Engineer: The target is the regulatory protein RecX from Chloroflexota: MRKLTDDATPQHCLNVAYHYLTYRARSEVELRQYLHKRGFGDEVVGEIITRLKEQGLIDDVAFAQFWRDSRLSSKPRSKRLISQELKEKKVAEDTIKQVTNDIDDEESAYKLACCRVHMLAHLDYPDFQRRLSNYLAYRGFSYDVIRQTVSRLWKEKQSRT

The starting design is a 92-residue minibinder: QSLADVYIKNYRKQLKKVERILKRYEKKVAENGGSSEDLEFIEVLKVMIVKIKRHEKRLKKLKKKIEDNGDEDLDDDEVEKKIEKLEEEDDN

Predicted structure:
């Protein structure tokens, strides 16, 4: 059908890319993957990526900042996990360091733990420790950060009664 | 800060970036005359601005709906899926 031929044109690819960019900053890799998913071939996608870079519409720093902020929202991940995710998105190492350098895992782990602690208030220390530690470990926090966070919240729980 | 708040902040940042690019191209055209390609891109940027503003409005409505339902059960993954649904509806 004529529609399928029109769907493969560089202009159509460019229009699809402009629309995708209206939702948020995208990494170059994320944009390539999306355009391939929409059915565009390597040559067309490469041409469109080059044009978008020249236009200033691809910005891996802006993407990395968005990703960091989204992963640090109400239920934060650790610095290590966020850095790993950005690396998987092919963000440059210097950019990853720039956007993750200020992440405070102790603050993040405390914030995340506070989301769960209400559900654990009735438990004795061994069960409290085990459950909270597993929850924090799933979000990529180190053993030392987890131990400090669990101890802090247990002490705070005892002080409130 | 909710995930919806992160996306709203992102829409505002994206809007500022596109407006800055638009200003640059409008100045270029005003000073030196524009190619047909420059003029077409100016129109694309204007359309993008309208779309970004619409996305922000739709997301604010989604956020208010979540808050009004008292839906503290939703984690960030569920909120992200709802936002992706808004994007898919626009694609169709």
């Amino acid at each position: 059908m004529r529609k399928l031929t029109d769907d493969a044109t560089p202009q159509h690819c460019l229009n699809v890319a402009y629309h995708y960019l209206t939702y948020r900053a995208r990494s170059e890799v994320e944009l390539r993957q999306y355009l391939h998913k929409r059915g565009f071939g390597d040559e067309v996608v490469g041409e469109i990526i080059t044009r978008l870079k020249e236009q200033g519409l691809i910005d891996d720093v802006a993407f990395a900042q968005f990703w960091r902020d989204s992963r640090l929202s109400s239920k934060p991940r650790s610095k290590r996990l966020i850095s790993q995710e950005l690396k998987e998105k092919k963000v440059a190492e210097d950019t990853i360091k720039q956007v993750t350098n200020d992440i405070d895992d102790e603050e993040s782990a405390y914030k995340l733990a506070c989301c769960r602690v209400h559900m654990l208030a009735h438990l004795d220390y061994p069960d409290f420790q085990r459950r909270l530690s597993n929850y924090l470990a799933y979000r990529g926090f180190s053993y030392d950060v987890i131990r400090q966070t669990v101890s802090r919240l247990w002490k705070e729980k005892q002080s409130r009664t | 800060q909710s995930l919806a708040d992160v996306y709203i902040k992102n829409y505002r940042k994206q809007l500022k970036k596109v407006e800055r690019i638009l200003k640059r191209y409008e100045k270029k055209v005003a000073e030196n005359g524009g190619s047909s390609e420059d003029l077409e891109f100016i129109e694309v940027l204007k359309v993008m601005i309208v779309k970004i503003k619409r996305h922000e409005k739709r997301l604010k409505k989604l956020k208010k709906k979540i808050e009004d339902n008292g839906d503290e059960d939703l984690d960030d993954d569920e909120v992200e899926k709802k936002i992706e649904k808004l994007e898919e509806e626009d694609d169709n």

How does it sit?

Analyst: Three binder helices meet the target. Helix 1 runs from target Ser70 and Phe66 past Tyr23 to Leu57. Helix 2 lies against target Tyr18 and Thr22, while helix 3 reaches His19, Tyr23 and the loop from Ser73 to Arg77. All structures and outcomes here come from computational assessment of the interface, not from experiment.

Engineer: What does Gln1→Met + Ile52→Phe do to the binder?

Analyst: Computed binding goes down. Met1 lacks Gln1's backbone hydrogen bond to target Ser74. Phe52 adds target Leu21 to the Thr22 contact, but binder Gln14 loses its bond to Leu21's backbone. The ring may crowd that spot, though either substitution could be responsible.

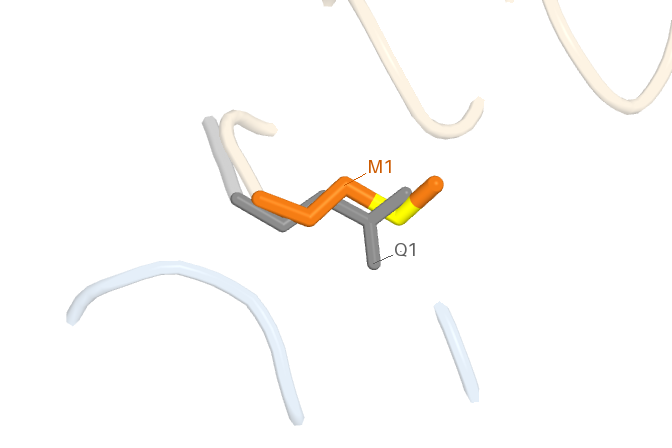
Gln1→Met, with no target residue close enough to draw; close-ups show old side chains gray, new ones orange and target residues blue. These views use one predicted model apiece and draw its polar contacts as dashes; the discussion ignores those that don't recur across predictions.

Engineer: And Asp76→Glu + Asp91→Asn?

Analyst: Predicted binding holds level. The longer Glu76 keeps the bonds to target Ser73 and Ser74 and reaches Lys75 and Arg77. Asn91 bonds to target His19 as aspartate does, so that contact seems not to need a charge.

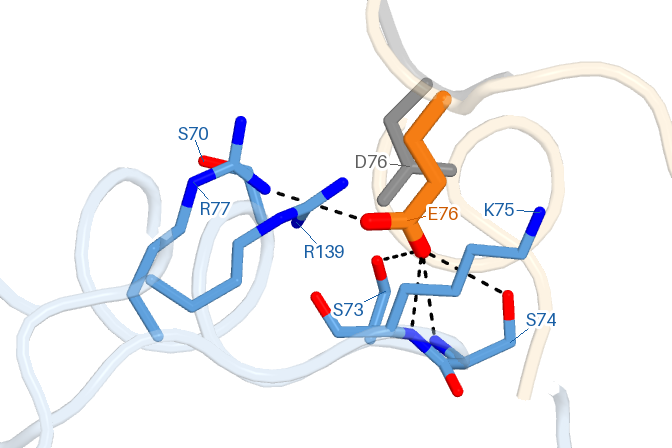
Asp76→Glu beside target Ser73, Ser74, Lys75 and Arg77.

Engineer: What about Val6→His + Tyr7→Phe in helix 1?

Analyst: The variant ties with the parent in predicted binding. His6 keeps valine's contacts and adds a hydrogen bond to target Ser70's backbone. Phe7 still rests on target Phe66, suggesting the tyrosine hydroxyl is dispensable.

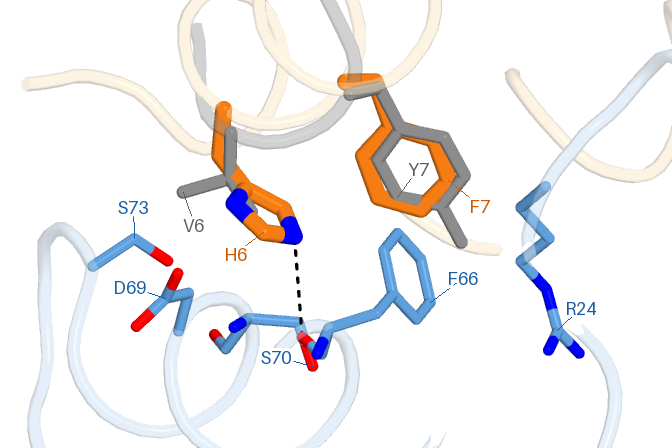
Val6→His + Tyr7→Phe near target Phe66, Asp69 and Ser70.

Engineer: Asp75→Tyr + Asp77→Trp?

Analyst: Computed binding hardly moves. Asp75 only grazes the target, whereas Asp77 forms a salt bridge with target Arg77. Neither aromatic replacement finds a lasting contact, so that bridge appears to contribute little.

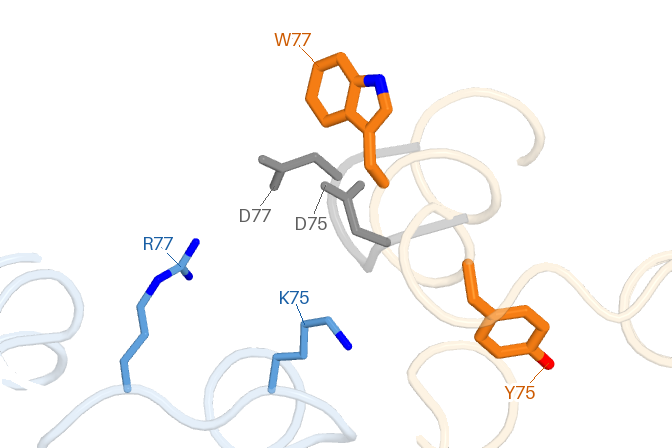
Asp75→Tyr + Asp77→Trp with target Lys75 and Arg77.

Engineer: How does Gln14→Arg + Glu87→Ser fare?

Analyst: It is neither a better nor a poorer predicted binder. Arg14 retains the bond to target Leu21's backbone, adds one to Leu57's and leans on Arg24. Ser87 touches target Tyr23, as glutamate does. The contacts leave the lack of gain unexplained.

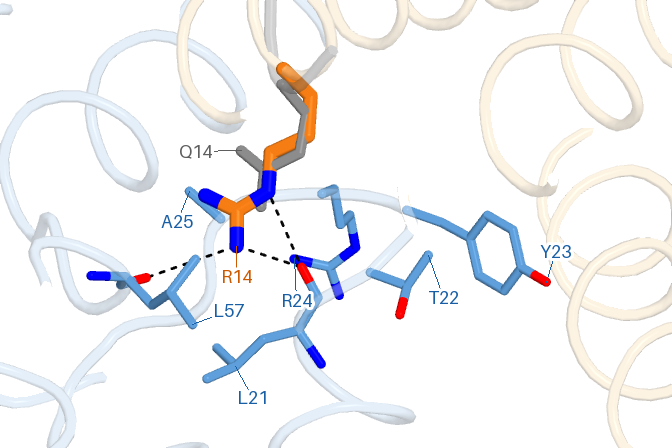
Gln14→Arg near target Leu21, Arg24 and Leu57.

Engineer: Ile21→Val + Ile52→Leu?

Analyst: There is no real change in computed binding. The shorter Val21 withdraws from target Gly56 and Leu57, while Leu52 touches Tyr23 as well as Thr22. These effects may cancel, or both may be small.

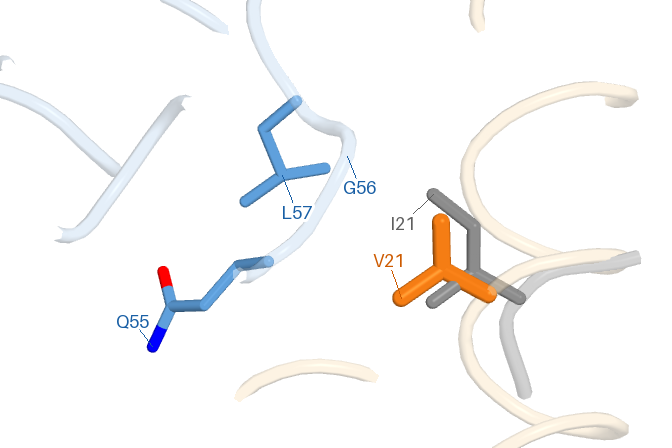
Ile21→Val facing target Gln55, Gly56 and Leu57.

Engineer: What happens with Glu87→Asp + Asp91→Asn?

Analyst: Predicted binding stays put. Asp87 remains against target Tyr23, and Asn91 keeps the His19 hydrogen bond while also packing against that ring. These conservative swaps largely preserve the parent's chemistry.

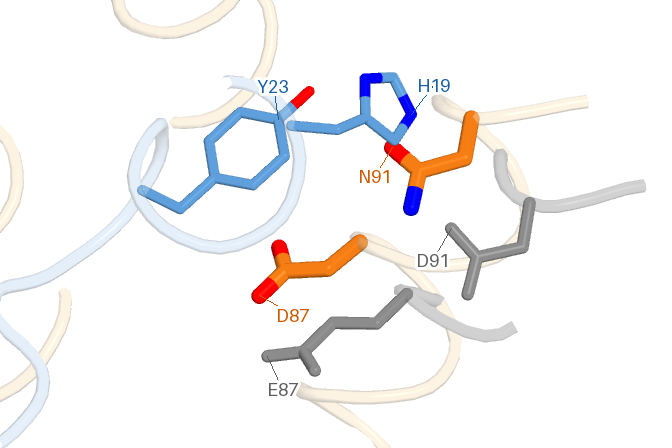
Glu87→Asp + Asp91→Asn by target His19 and Tyr23, with the old binder overlaid on the new pose.

Engineer: And Lys51→Tyr + Asp77→Glu?

Analyst: The variant matches the parent's computed binding. Tyr51 trades lysine's hydrogen bond to target His19 for packing and stays on Thr22. Binder Asp91 also loses its His19 bond, for which the ring may compensate. Glu77 preserves the bridge to target Arg77.

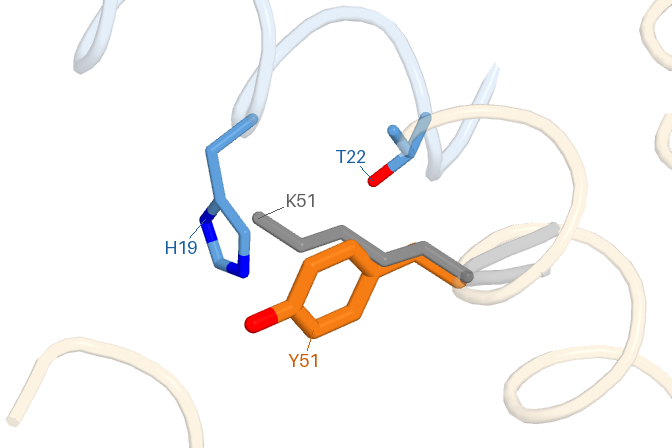
Lys51→Tyr beside target His19 and Thr22.

Engineer: Ile52→Tyr + Asp91→Val?

Analyst: This is a poorer predicted binder. Tyr52 stays on target Thr22 and bonds to Leu21's backbone, while binder Gln14 loses its bond there, as with Phe52. Val91 cannot hydrogen-bond to target His19 and touches Tyr23 instead. Since leucine is tolerated at 52, I suspect aromatic bulk, but neither ring appears alone.

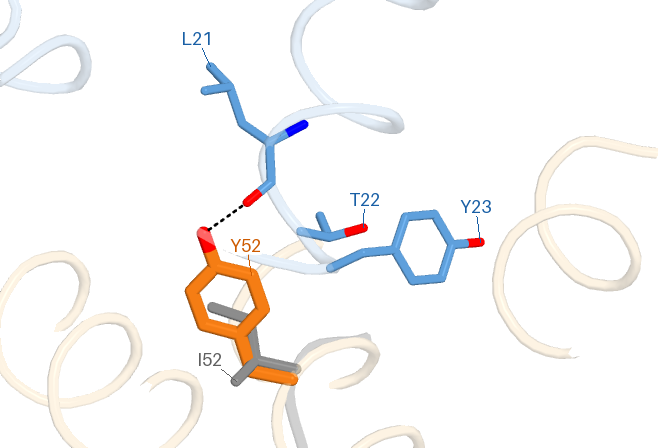
Ile52→Tyr with target Leu21, Thr22 and Tyr23.

Engineer: What comes of Tyr11→His + Phe41→Ile?

Analyst: Computed binding is essentially unchanged. His11 takes over the packing on target Tyr23. Ile41 gives up phenylalanine's hold on target Tyr18, Gln55 and Leu57, but binder Lys17 gains a bond to Gly56's backbone, which may offset that.

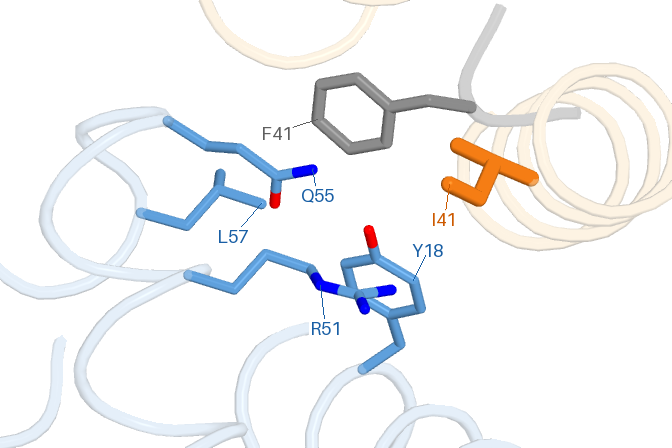
Phe41→Ile near target Tyr18, Arg51, Gln55 and Leu57.

Engineer: Val44→Gly + Met48→Phe, in helix 2?

Analyst: Computed binding goes up, and this becomes the parent. Gly44 relinquishes valine's packing on target Tyr18, while Phe48 covers Leu21 in addition to methionine's Tyr18 and Thr22. Binder Phe41 leaves its old partners, and binder Tyr11 and Lys17 bond to the backbones of target Tyr23 and Gly56. Plausibly the ring fills a hydrophobic patch while glycine lets the helices settle, though the two effects are not separated.

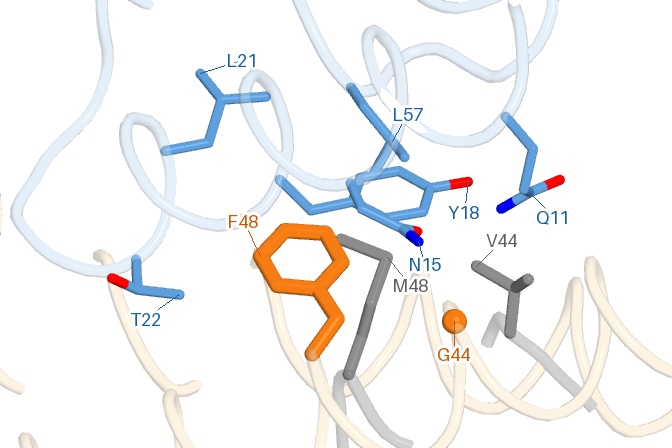
Val44→Gly + Met48→Phe around target Tyr18, Leu21 and Thr22.

Engineer: On that parent, Asp75→Tyr + Glu80→Gln?

Analyst: Predicted binding is about the same. Tyr75 again finds no stable partner, and neutral Gln80 drops glutamate's salt bridges to target Arg71 and Arg77. Water may compete for such charges, leaving the bridges worth little.

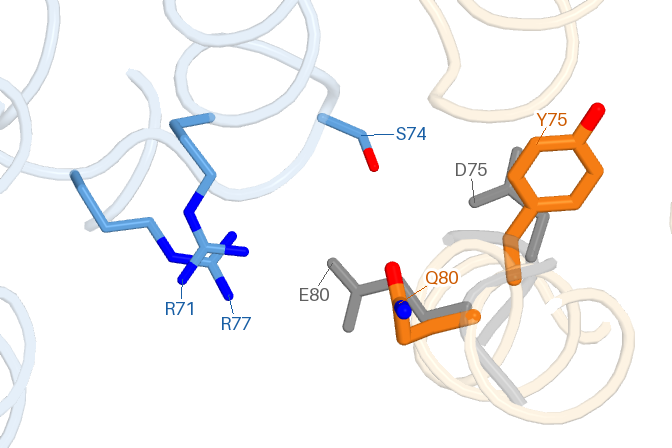
Asp75→Tyr + Glu80→Gln near target Arg71, Ser74 and Arg77.

Engineer: Gln1→Met + Gly44→Thr?

Analyst: The result is a poorer predicted binder. Met1 makes a backbone bond to target Ser74, which this parent's Gln1 only brushes. Thr44 presses on target Tyr18, binder Phe41 returns to Gln55 and Leu57, and binder Lys17 and Ile21 lose Leu57. A side chain at 44 may undo the settled fit, although Met1 is in an earlier poorer variant too.

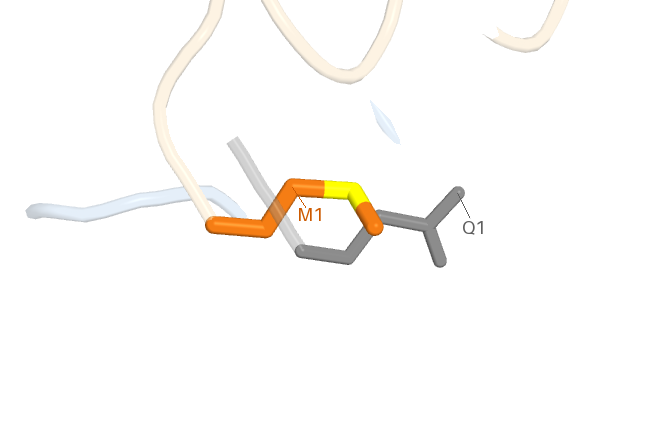
Gln1→Met, with no target residue near enough to be drawn.

Engineer: How about Leu3→His + Val6→Ile?

Analyst: Computed binding neither rises nor falls appreciably. His3 packs on target Ser70 like leucine and adds a bond to its backbone. Ile6 keeps valine's contacts with target Phe66, Asp69 and Ser70. This end of helix 1 seems permissive.

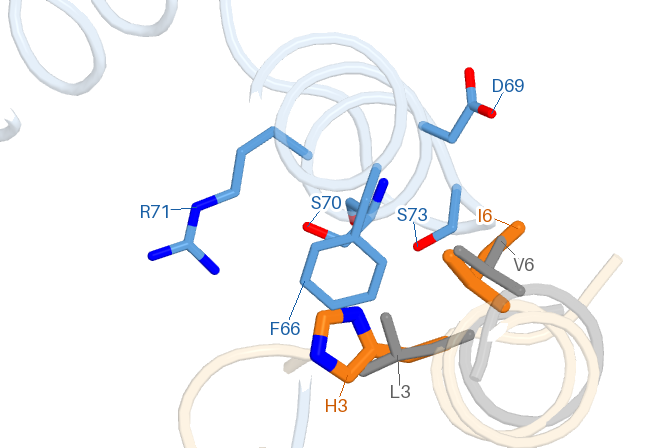
Leu3→His + Val6→Ile by target Phe66, Asp69 and Ser70.

Engineer: His55→Met + Glu87→His?

Analyst: That gives a better predicted binder, which is carried forward as the parent. Met55 surrenders histidine's hydrogen bond to target Thr22 and its packing on Tyr23. His87 loses glutamate's bridge to target Arg26 but nestles against His19, Thr22 and Tyr23, bonding to Thr22 and His19's backbone. Helix 3 seems to take over this site with a ring that both packs and bonds, perhaps helped by His55's departure.

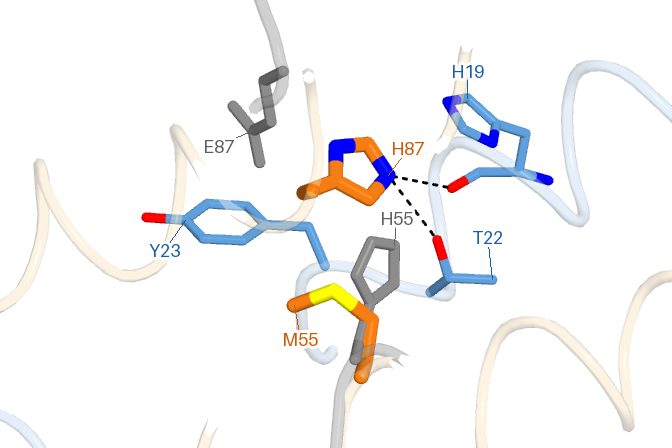
His55→Met + Glu87→His at target His19, Thr22 and Tyr23, with the old binder overlaid on the new pose.

Engineer: What does Gly44→Phe + Leu74→Gln do?

Analyst: Computed binding goes down sharply. Gln74 keeps leucine's backbone bond to target Lys75. Phe44 lands on target Tyr18, where glycine makes little contact, while binder Tyr7 and Tyr11 lose interactions with Tyr23 and Lys17 leaves Leu57. Bulk at 44 probably shifts the binder, echoing threonine, though Gln74 could contribute.

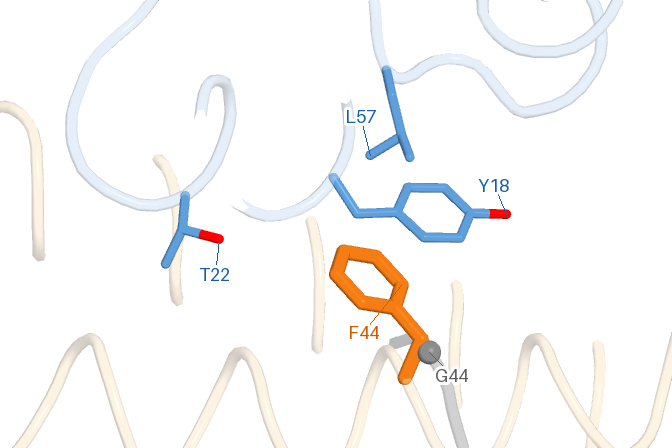
Gly44→Phe near target Tyr18, Thr22 and Leu57, with the old binder overlaid on the new pose.

Engineer: Glu40→Gly + Asp75→Glu?

Analyst: Predicted binding stays level with the parent's. Gly40 sheds the packing on target Gln11. Glu75 keeps aspartate's bridge to target Arg139 and extends to Arg116 and Tyr135. Extra charge pairs again bring no net benefit.

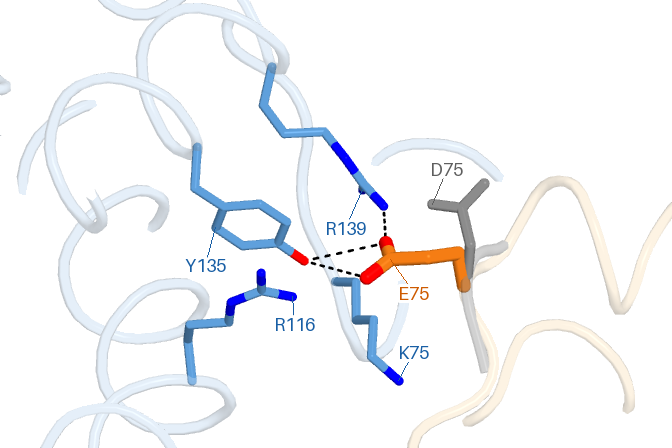
Asp75→Glu with target Arg116, Tyr135 and Arg139.

Engineer: And Glu40→Gly + Asp76→Asn?

Analyst: Computed binding shows no clear shift. Gly40 again loosens from target Gln11, and Asn76 hydrogen-bonds to target Ser73, which aspartate merely skims. Both contacts look peripheral.

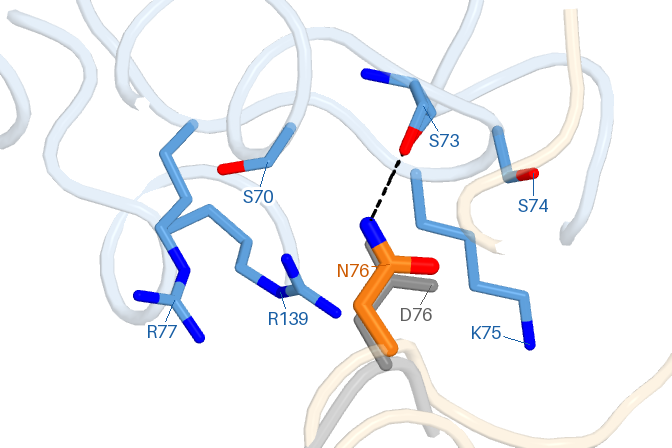
Asp76→Asn beside target Ser73, Ser74 and Lys75.

Engineer: Which design comes out best overall?

Analyst: The one carrying Val44→Gly + Met48→Phe + His55→Met + Glu87→His. It is a better predicted binder than the start, with a confidently modelled interface: QSLADVYIKNYRKQLKKVERILKRYEKKVAENGGSSEDLEFIEGLKVFIVKIKRMEKRLKKLKKKIEDNGDEDLDDDEVEKKIEKLHEEDDN

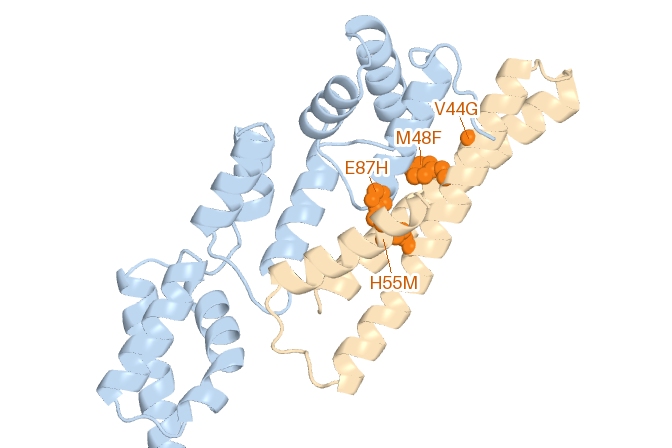
The final complex, with the target pale blue, the binder pale orange and side chains that differ from the start as orange spheres.

Engineer: So what does this target want from a binder?

Analyst: The predictions favor close coverage of target Tyr18, His19, Leu21, Thr22 and Tyr23. That means an aromatic ring at binder position 48 paired with glycine at 44, and a histidine at 87 that packs and hydrogen-bonds, paired with methionine at 55. Helix 1 supports this with rings at 7 and 11 by target Phe66 and Tyr23, a hydrogen-bond donor at 14 for Leu21's backbone, and Lys17 and Ile21 against Leu57.

They disfavor bulk at 44, aromatics at 52 and possibly methionine at 1, although each of these comes with a second substitution. Adding or removing salt bridges around binder positions 75 to 80 does little for computed binding.